Side-chain replacements in a minibinder directed at a PqqD family chaperone

The target is the HPr-rel-A system PqqD family peptide chaperone of Massilia, possibly a single domain of it.

Target sequence: MEAGDTWYLRPGQHLQYHGWDDEYLVYNDLSGDTHLLGAPAIEILLALKPASATRQALMALLKAEFDIDDVELEEETDALLEQMKRLYLVDTIAC

Starting binder sequence: MSFIISIKNNGLLKTLLKLLKALMPRSGKESKEKFKEIEAKIKEYMKKHGDDELTEEFKEEVEEIEEDDENLEKFKEIVYIVLKMAKRKKQ

A model of the two together, with the target as the first chain:
């Protein structure tokens, strides 16, 4: 089983969200970090807010909401998730 | 497909400066002088107060700058949000 099959919001962070059109300012009260995020990243955060989700569920979400070619969907989803992980916004559970 | 601009906590005024510079290219040529005016104000306050101190006085001075540009208005909102969040953390 590959690491990264299930994703969740990092716990213990207090994120403040303020949105315009297709982007959001996200401020992390604990770290003091500031993020300006585009729509795909925000959709992932909103999907993960009530519960964790599988990588496949997040891929399906992004495909349903955005016009991403099937060939590129997996690579773009993984790249986005890893970037958000490096920013301490999300994390993954090895399955 | 998406962009992420992420700024590690290096000081509130330094964060605002980076956000301002990220927003400036989105606006037309007419708005650049207003962006430069705000940039100069940020640098002035950094010189007086250091990189980390964001004041109500700074927020009010930025809000008084007239603009028709939606990205400048967005920046004003960012200043308000960041100041509000910094005050909550302090308390």
């Amino acid at each position: 089983m590959e690491a990264g099959d299930t994703w969740y919001l990092r716990p213990g962070q207090h994120l403040q969200y303020h949105g315009w059109d297709d982007e959001y300012l996200v401020y992390n009260d604990l770290s003091g970090d500031t993020h300006l995020l585009g729509a795909p990243a925000i959709e992932i955060l909103l999907a993960l807010k009530p519960a964790s989700a599988t990588r496949q569920a997040l891929m399906a979400l992004l495909k349903a909401e955005f016009d991403i070619d099937d060939v590129e969907l997996e690579e773009e989803t993984d790249a986005l998730l890893e970037q958000m992980k490096r920013l301490y916004l999300v994390d993954t559970i090895a399955c | 497909m998406s962009f992420i601009i992420s700024i590690k906590n290096n000081g509130l005024l330094k964060t605002l400066l980076k956000l301002l510079k990220a927003l400036m290219p989105r606006s037309g040529k007419e708005s650049k002088e207003k962006f430069k005016e705000i940039e100069a104000k940020i640098k002035e306050y950094m010189k007086k107060h250091g990189d980390d101190e964001l004041t109500e006085e700074f927020k009010e001075e930025v809000e008084e700058i007239e603009e028709d540009d939606e990205n400048l208005e967005k920046f004003k909102e960012i200043v308000y949000i960041v100041l509000k969040m910094a005050k909550r953390k302090k308390q």

Every structure and outcome described here is a computational prediction, not a measurement.

1. I7Y + I78T + I81L ranks lower than the starting sequence, which remains the parent. In that parent, strand residue Ile7 forms a backbone hydrogen bond with target Thr34, while in helix 4 Ile78 packs against target Trp20 and Leu25, and Ile81 against His18 and Leu25. The variant has no reliable pose; disturbed hydrophobic packing is a possible cause.

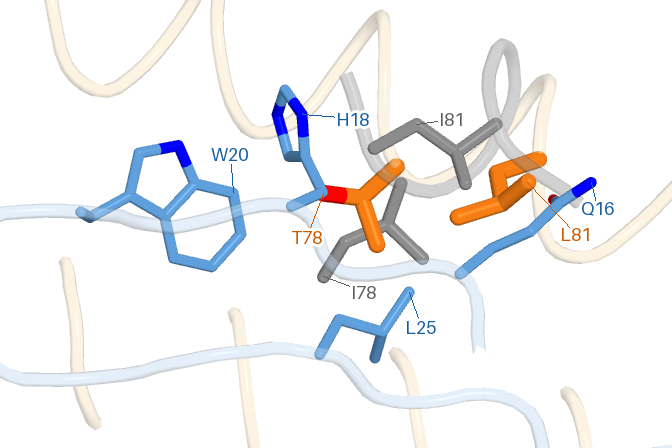
I81L and I78T near target Gln16, His18, Trp20 and Leu25, with old side chains gray, new ones orange and target residues blue. Only one of the repeated predictions is pictured each time, with dashes for its possible hydrogen bonds; some don't hold up in repeat predictions, and the text doesn't count them.

2. K8H + K74Y is inferior by the score and is discarded. The binder's loop residue Lys8 forms a salt bridge with target Asp33, and Lys74 in helix 4 forms another with Glu23 while lying against Trp20. Both replacements give up positive charge, which may explain why the variant cannot be placed with confidence.

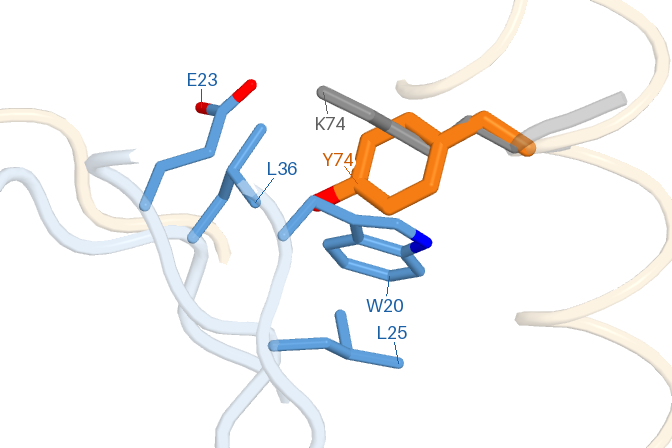
K74Y, overlaid on the earlier pose, with target Trp20, Glu23, Leu25 and Leu36.

3. L23Q is expected to hurt and is not kept. Leu23, in binder helix 1, only grazes target Leu36, yet the binding mode becomes uncertain with glutamine. So marginal a contact does not explain the result; the leucine may support the binder's own fold.

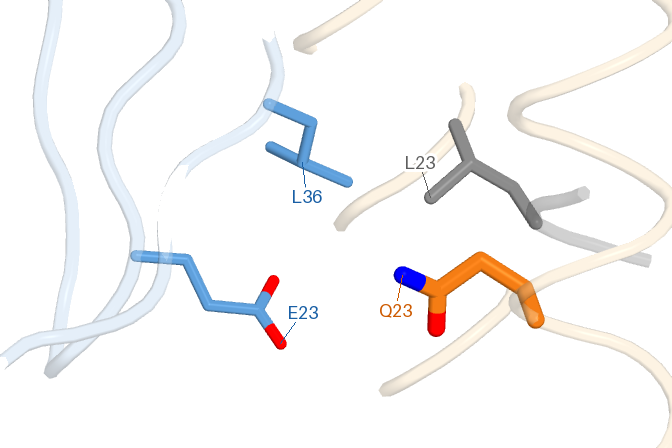
L23Q beside target Glu23 and Leu36.

4. F3Y is expected to enhance affinity and becomes the parent sequence. Phe3, in the binder's N-terminal loop, forms a backbone hydrogen bond with target Gly38. Tyrosine preserves this bond and also packs against and hydrogen-bonds to target Glu23. The added hydroxyl probably helps by giving that carboxylate a donor.

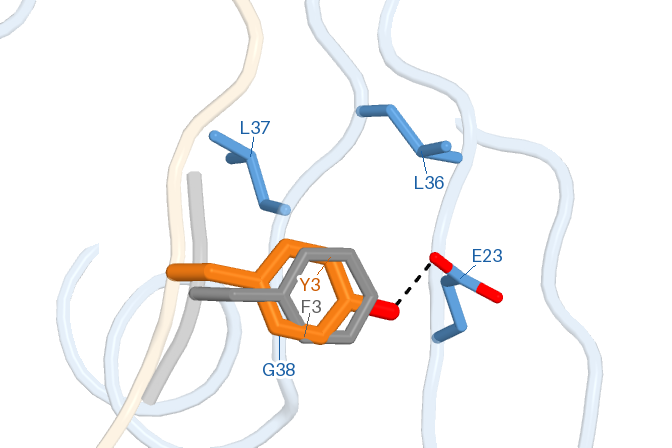
F3Y with target Glu23, Leu36, Leu37 and Gly38.

5. S2D + K74Y + E77L ranks far lower, and the parent stands. Binder Ser2 rests on target Pro40, Lys74 pairs with Glu23, and Glu77 in helix 4 both packs against and hydrogen-bonds to Trp20. No dependable complex is predicted. Tyr74 again accompanies a decline, suggesting that the charge matters, although the other replacements may contribute.

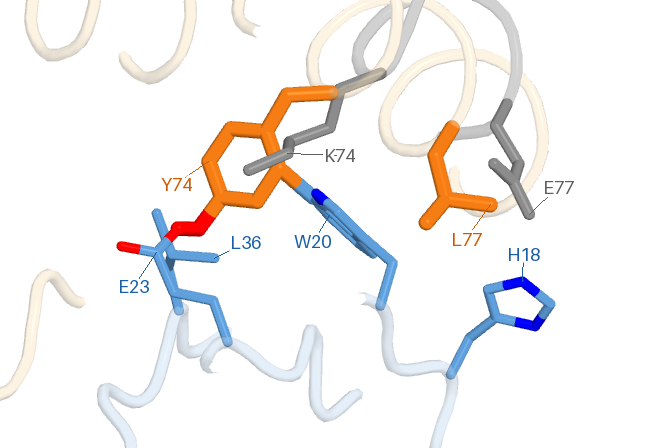
K74Y and E77L near target His18, Trp20, Glu23 and Leu36.

6. M1Q + K8P + I81F is superior by the score, and all three replacements are carried forward. The binder's first residue loses its contact with target Glu76, and Pro8 gives up the Asp33 salt bridge, which is evidently dispensable here. Phe81 extends the isoleucine's contacts with target His18 and Leu25 to Gln16, Tyr17 and Tyr27, while binder Tyr3 gains target Leu80. Broader coverage of the target's sheet by the ring is a plausible benefit, but no design isolates it.

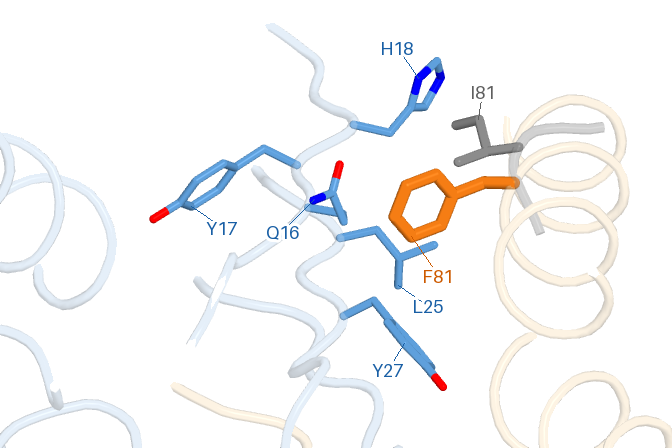
I81F against target Gln16, Tyr17, His18, Leu25 and Tyr27.

7. K89R is predicted to be advantageous and joins the parent sequence. Near the end of helix 4, Lys89 only brushes target Tyr27, Leu30, Ser31 and Gly32. Arginine packs against Tyr27 and Gly32 and hydrogen-bonds to the backbone of Asp29 and Leu30; binder Leu19 also gains target Leu36. The guanidinium group, with several donors, appears well suited to this loop's carbonyls.

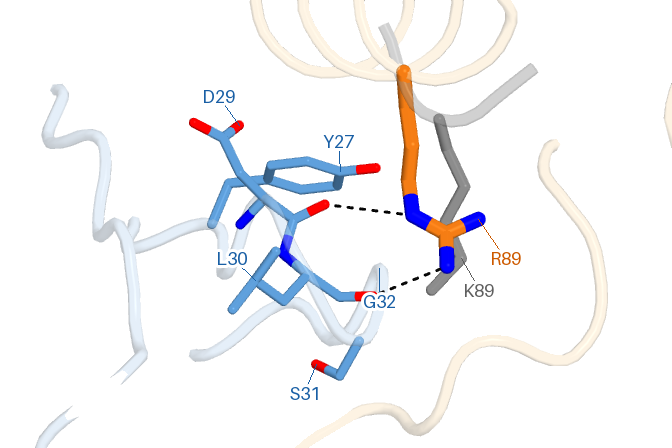
K89R with target Tyr27, Asp29, Leu30, Ser31 and Gly32.

8. Q1E + I5Q + I78L is predicted to be severely damaging and is rejected. Binder Gln1 has no stable target contact, but Ile5 pairs its backbone with target Leu36 and packs against it, and Ile78 covers Trp20 and Leu25. The variant's placement is unresolved. A polar amide at position 5 may suit Leu36 poorly, though the three effects cannot be separated.

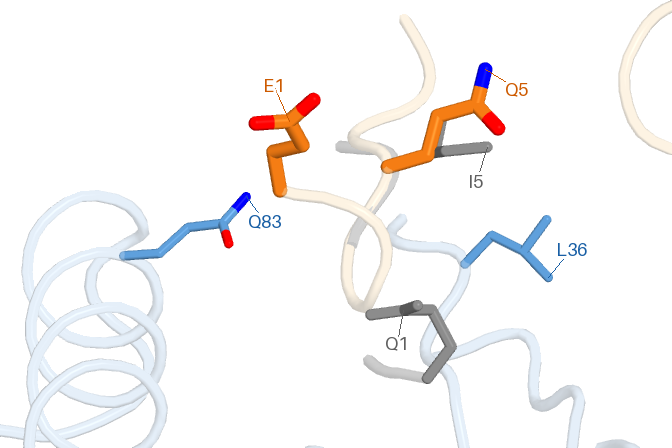
I5Q and Q1E with target Leu36 and Gln83.

9. T15Q ranks lower, leaving the parent unchanged. Thr15 in binder helix 1 packs against target Thr34, whereas glutamine finds no lasting partner. Binder Phe81 and Val82 now reach Thr34, but binder Ser6, Asn9 and Leu19 lose contacts with target Leu87, Ser31 and Leu25, respectively. These losses may outweigh the gains.

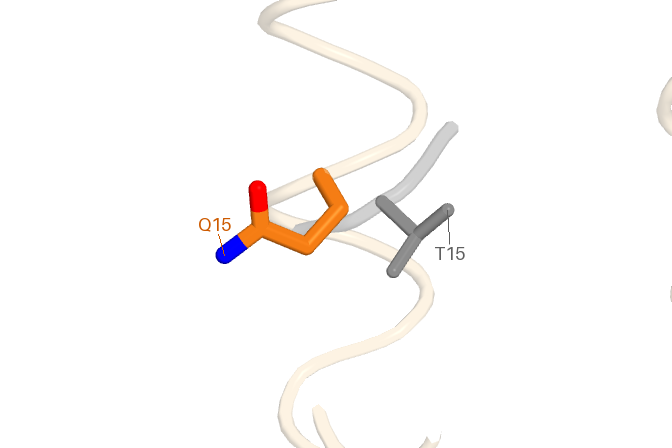
T15Q, with the old binder overlaid on the new pose and no target residue close enough to be drawn.

10. R26N + F81N + V82S is far inferior by the score and is set aside. The replacements remove the salt bridge from Arg26 in binder helix 1 to target Glu23, the Phe81 ring on the target's sheet, and Val82, which lightly touches target Leu25. No credible pose emerges. Small polar side chains presumably supply neither the charge nor the nonpolar surface.

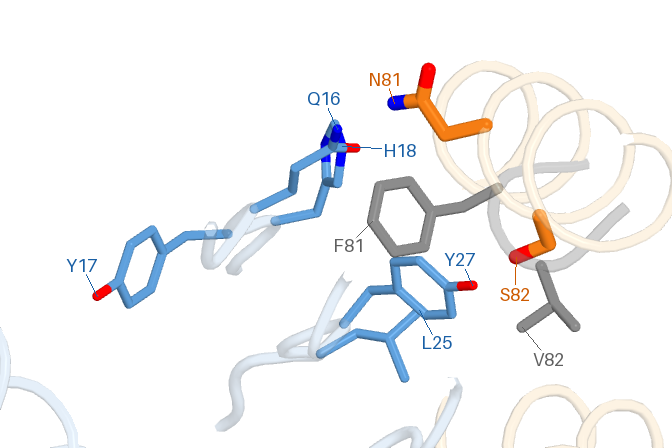
F81N and V82S near target Gln16, Tyr17, His18, Leu25 and Tyr27.

11. I7L + R89Q is expected to reduce affinity and is not adopted. Binder Leu7 keeps the backbone bond to target Thr34 and adds packing there. Gln89 packs against and hydrogen-bonds to target Tyr27, but lacks arginine's contacts with Asp29, Leu30 and Gly32. Binder Ser6, Thr15 and Leu19 also lose packing. The decline is consistent with a preference for arginine at position 89.

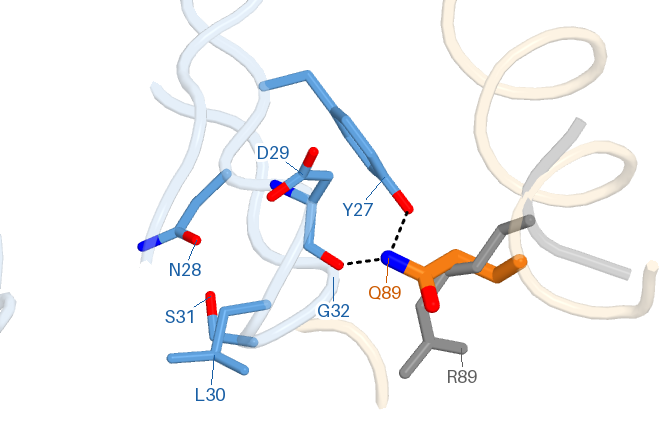
R89Q beside target Tyr27 and the loop from Asn28 to Gly32.

12. I7V + E77N is inferior to the parent by the score and is dropped. Binder Val7 maintains the backbone bond to target Thr34. Glu77 hydrogen-bonds to target His18 and Trp20 and packs against the latter, whereas the shorter, neutral asparagine scarcely reaches either. Binder Leu19 also leaves target Leu25. Lost reach at position 77 is the likelier cause.

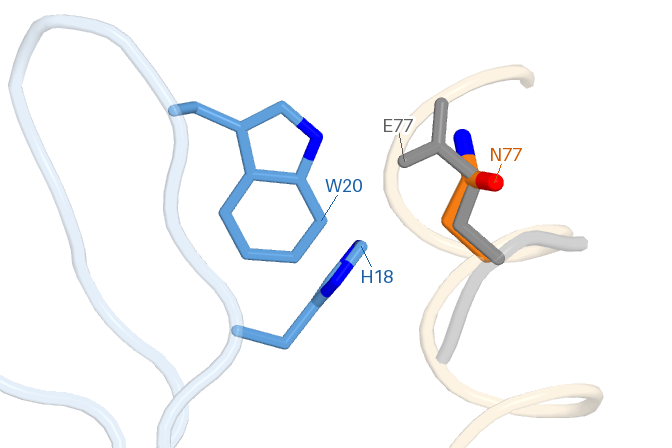
E77N with target His18 and Trp20.

13. N9H + I78Y is expected to hurt, so the parent is retained. In the binder loop, His9 keeps contact with target Gly32 and Asp33 but loses asparagine's bond to the Ser31 backbone. Tyr78 stays on target Leu25, adds Leu36 and hydrogen-bonds to Glu23, yet leaves Trp20. Binder Glu77 also loses its bonds to target His18 and Trp20. The new contacts, including small gains elsewhere, apparently do not compensate.

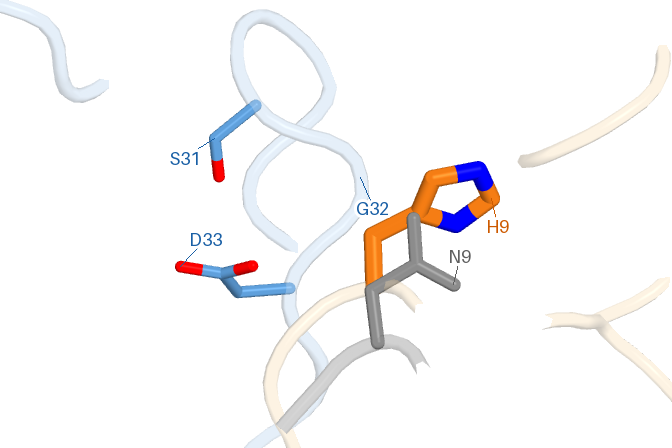
N9H with target Ser31, Gly32 and Asp33.

14. A86H is predicted to be tolerated, ranking about level with the parent, which stays. Ala86 in helix 4 lies just within reach of target Tyr27, and histidine makes no persistent target contact. The position appears peripheral to the interface.

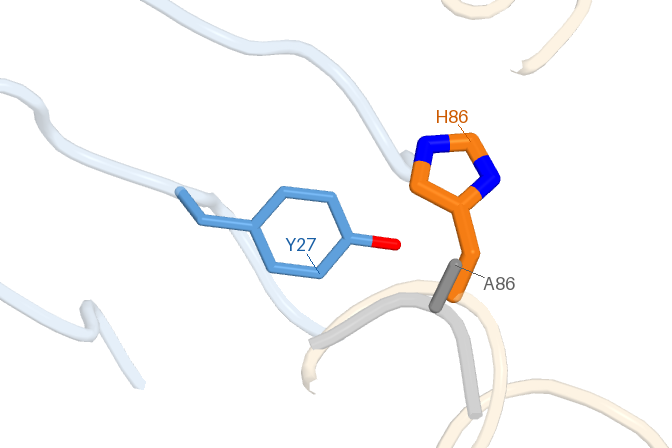
A86H near target Tyr27.

15. L19F + F81L + R88E is expected to reduce affinity sharply and is discarded. In the parent, Leu19 of helix 1 packs against target Leu25 and Leu36, Phe81 spans the target's sheet, and Arg88 of helix 4 forms a salt bridge with Asp29. The variant yields no trustworthy pose. Crowding at position 19, reduced coverage at 81 and charge repulsion at 88 could each contribute.

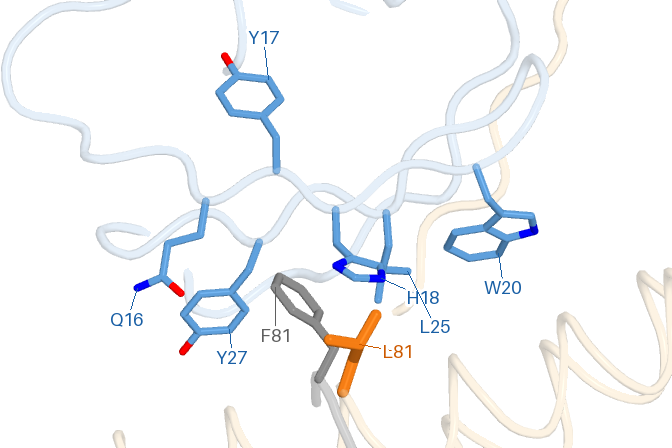
F81L with target Gln16, Tyr17, His18, Trp20, Leu25 and Tyr27.

16. S6Q ranks far below the parent and is not carried forward. Ser6, in the binder's strand, hydrogen-bonds to target His35 and packs against Leu87. With glutamine, the prediction no longer settles on a convincing complex. The longer side chain probably cannot fit this site beside the paired strands.

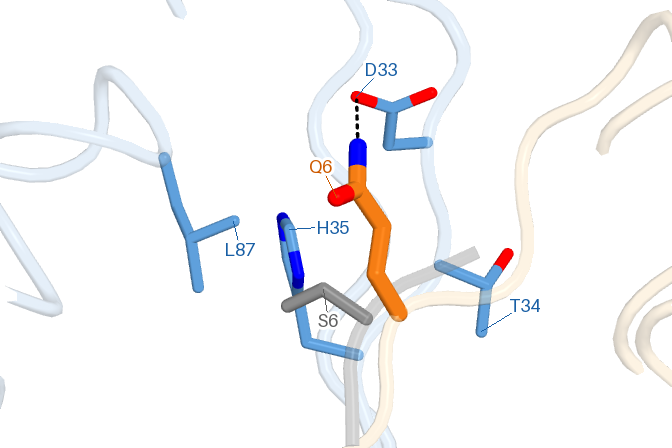
S6Q with target Asp33, Thr34, His35 and Leu87.

17. K74S is predicted to be highly damaging and is rejected. Binder Lys74 forms salt bridges with target Asp22 and Glu23; serine keeps only the Trp20 contact. Binder Glu77 loses Trp20, Asn9 loses target Ser31, and binder Glu70 comes close to the like-charged target Asp21. This single replacement suggests that the acidic loop needs a positive partner.

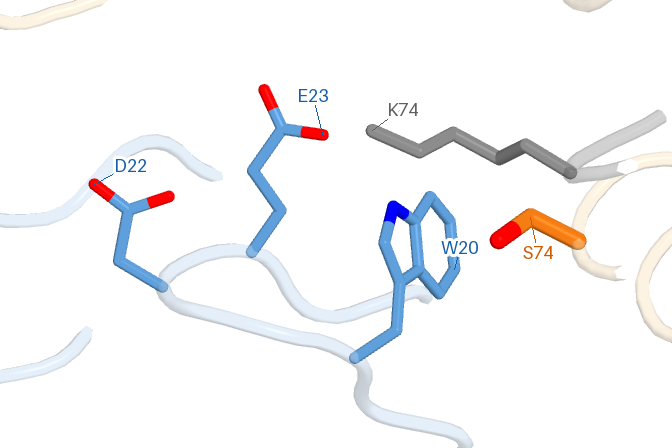
K74S with target Trp20, Asp22 and Glu23.

18. T15Q + K74R is superior by the score and is adopted. Binder Arg74 preserves the Trp20 packing and both salt bridges. Gln15 again leaves target Thr34, which binder Ile7, Phe81 and Val82 now pack against, and the other losses of design 9 recur. Because T15Q alone ranks lower on the same parent, the improvement points to K74R. Its partners match those of lysine, so the contacts do not explain the gain; guanidinium may engage them with better geometry.

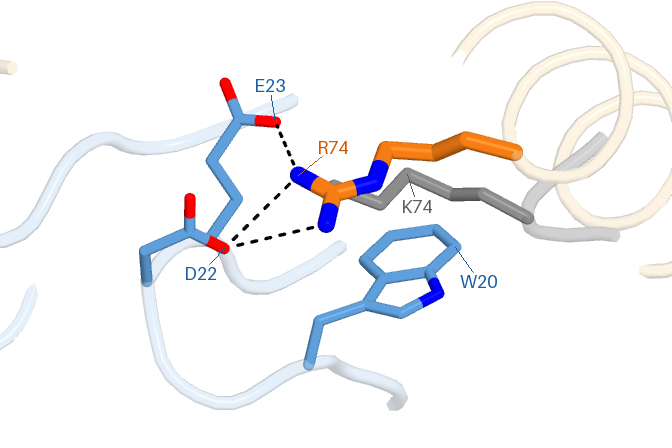
K74R with target Trp20, Asp22 and Glu23.

Design 18 is the best overall and ranks far above the starting sequence, with a confidently predicted interface. It carries M1Q + F3Y + K8P + T15Q + K74R + I81F + K89R.

Final binder sequence: QSYIISIPNNGLLKQLLKLLKALMPRSGKESKEKFKEIEAKIKEYMKKHGDDELTEEFKEEVEEIEEDDENLERFKEIVYFVLKMAKRRKQ

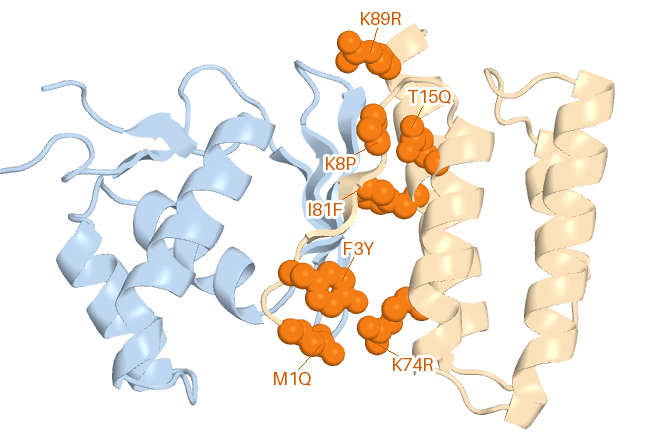
The final complex, with the target pale blue, the binder pale orange and side chains that differ from the start as orange spheres.

The predictions favor a binder that pairs a strand with the target, using backbone bonds from positions 3, 5 and 7 to target Gly38, Leu36 and Thr34. Hydrophobic Ile4 and Ile5 cover target Leu37 and Leu36, and a small serine at position 6 bonds to His35. Tyrosine is preferred to phenylalanine at position 3, although its Glu23 contact is absent from the final model.

Along helix 4, they favor hydrophobic Ile78 and aromatic Phe81 over target Trp20, Leu25 and Tyr27, with Glu77 beside Trp20, though this evidence comes from combined replacements. Positive charge belongs opposite target Asp22 and Glu23, supplied by Arg26 and especially position 74, where arginine ranks best. Arginine also suits position 89, where it bonds to the backbone of target Asp29 and Leu30. The changes to avoid are loss of charge at position 74, a long side chain at position 6, glutamine at binder position 23 and, less certainly, polar residues at positions 5, 78 and 81.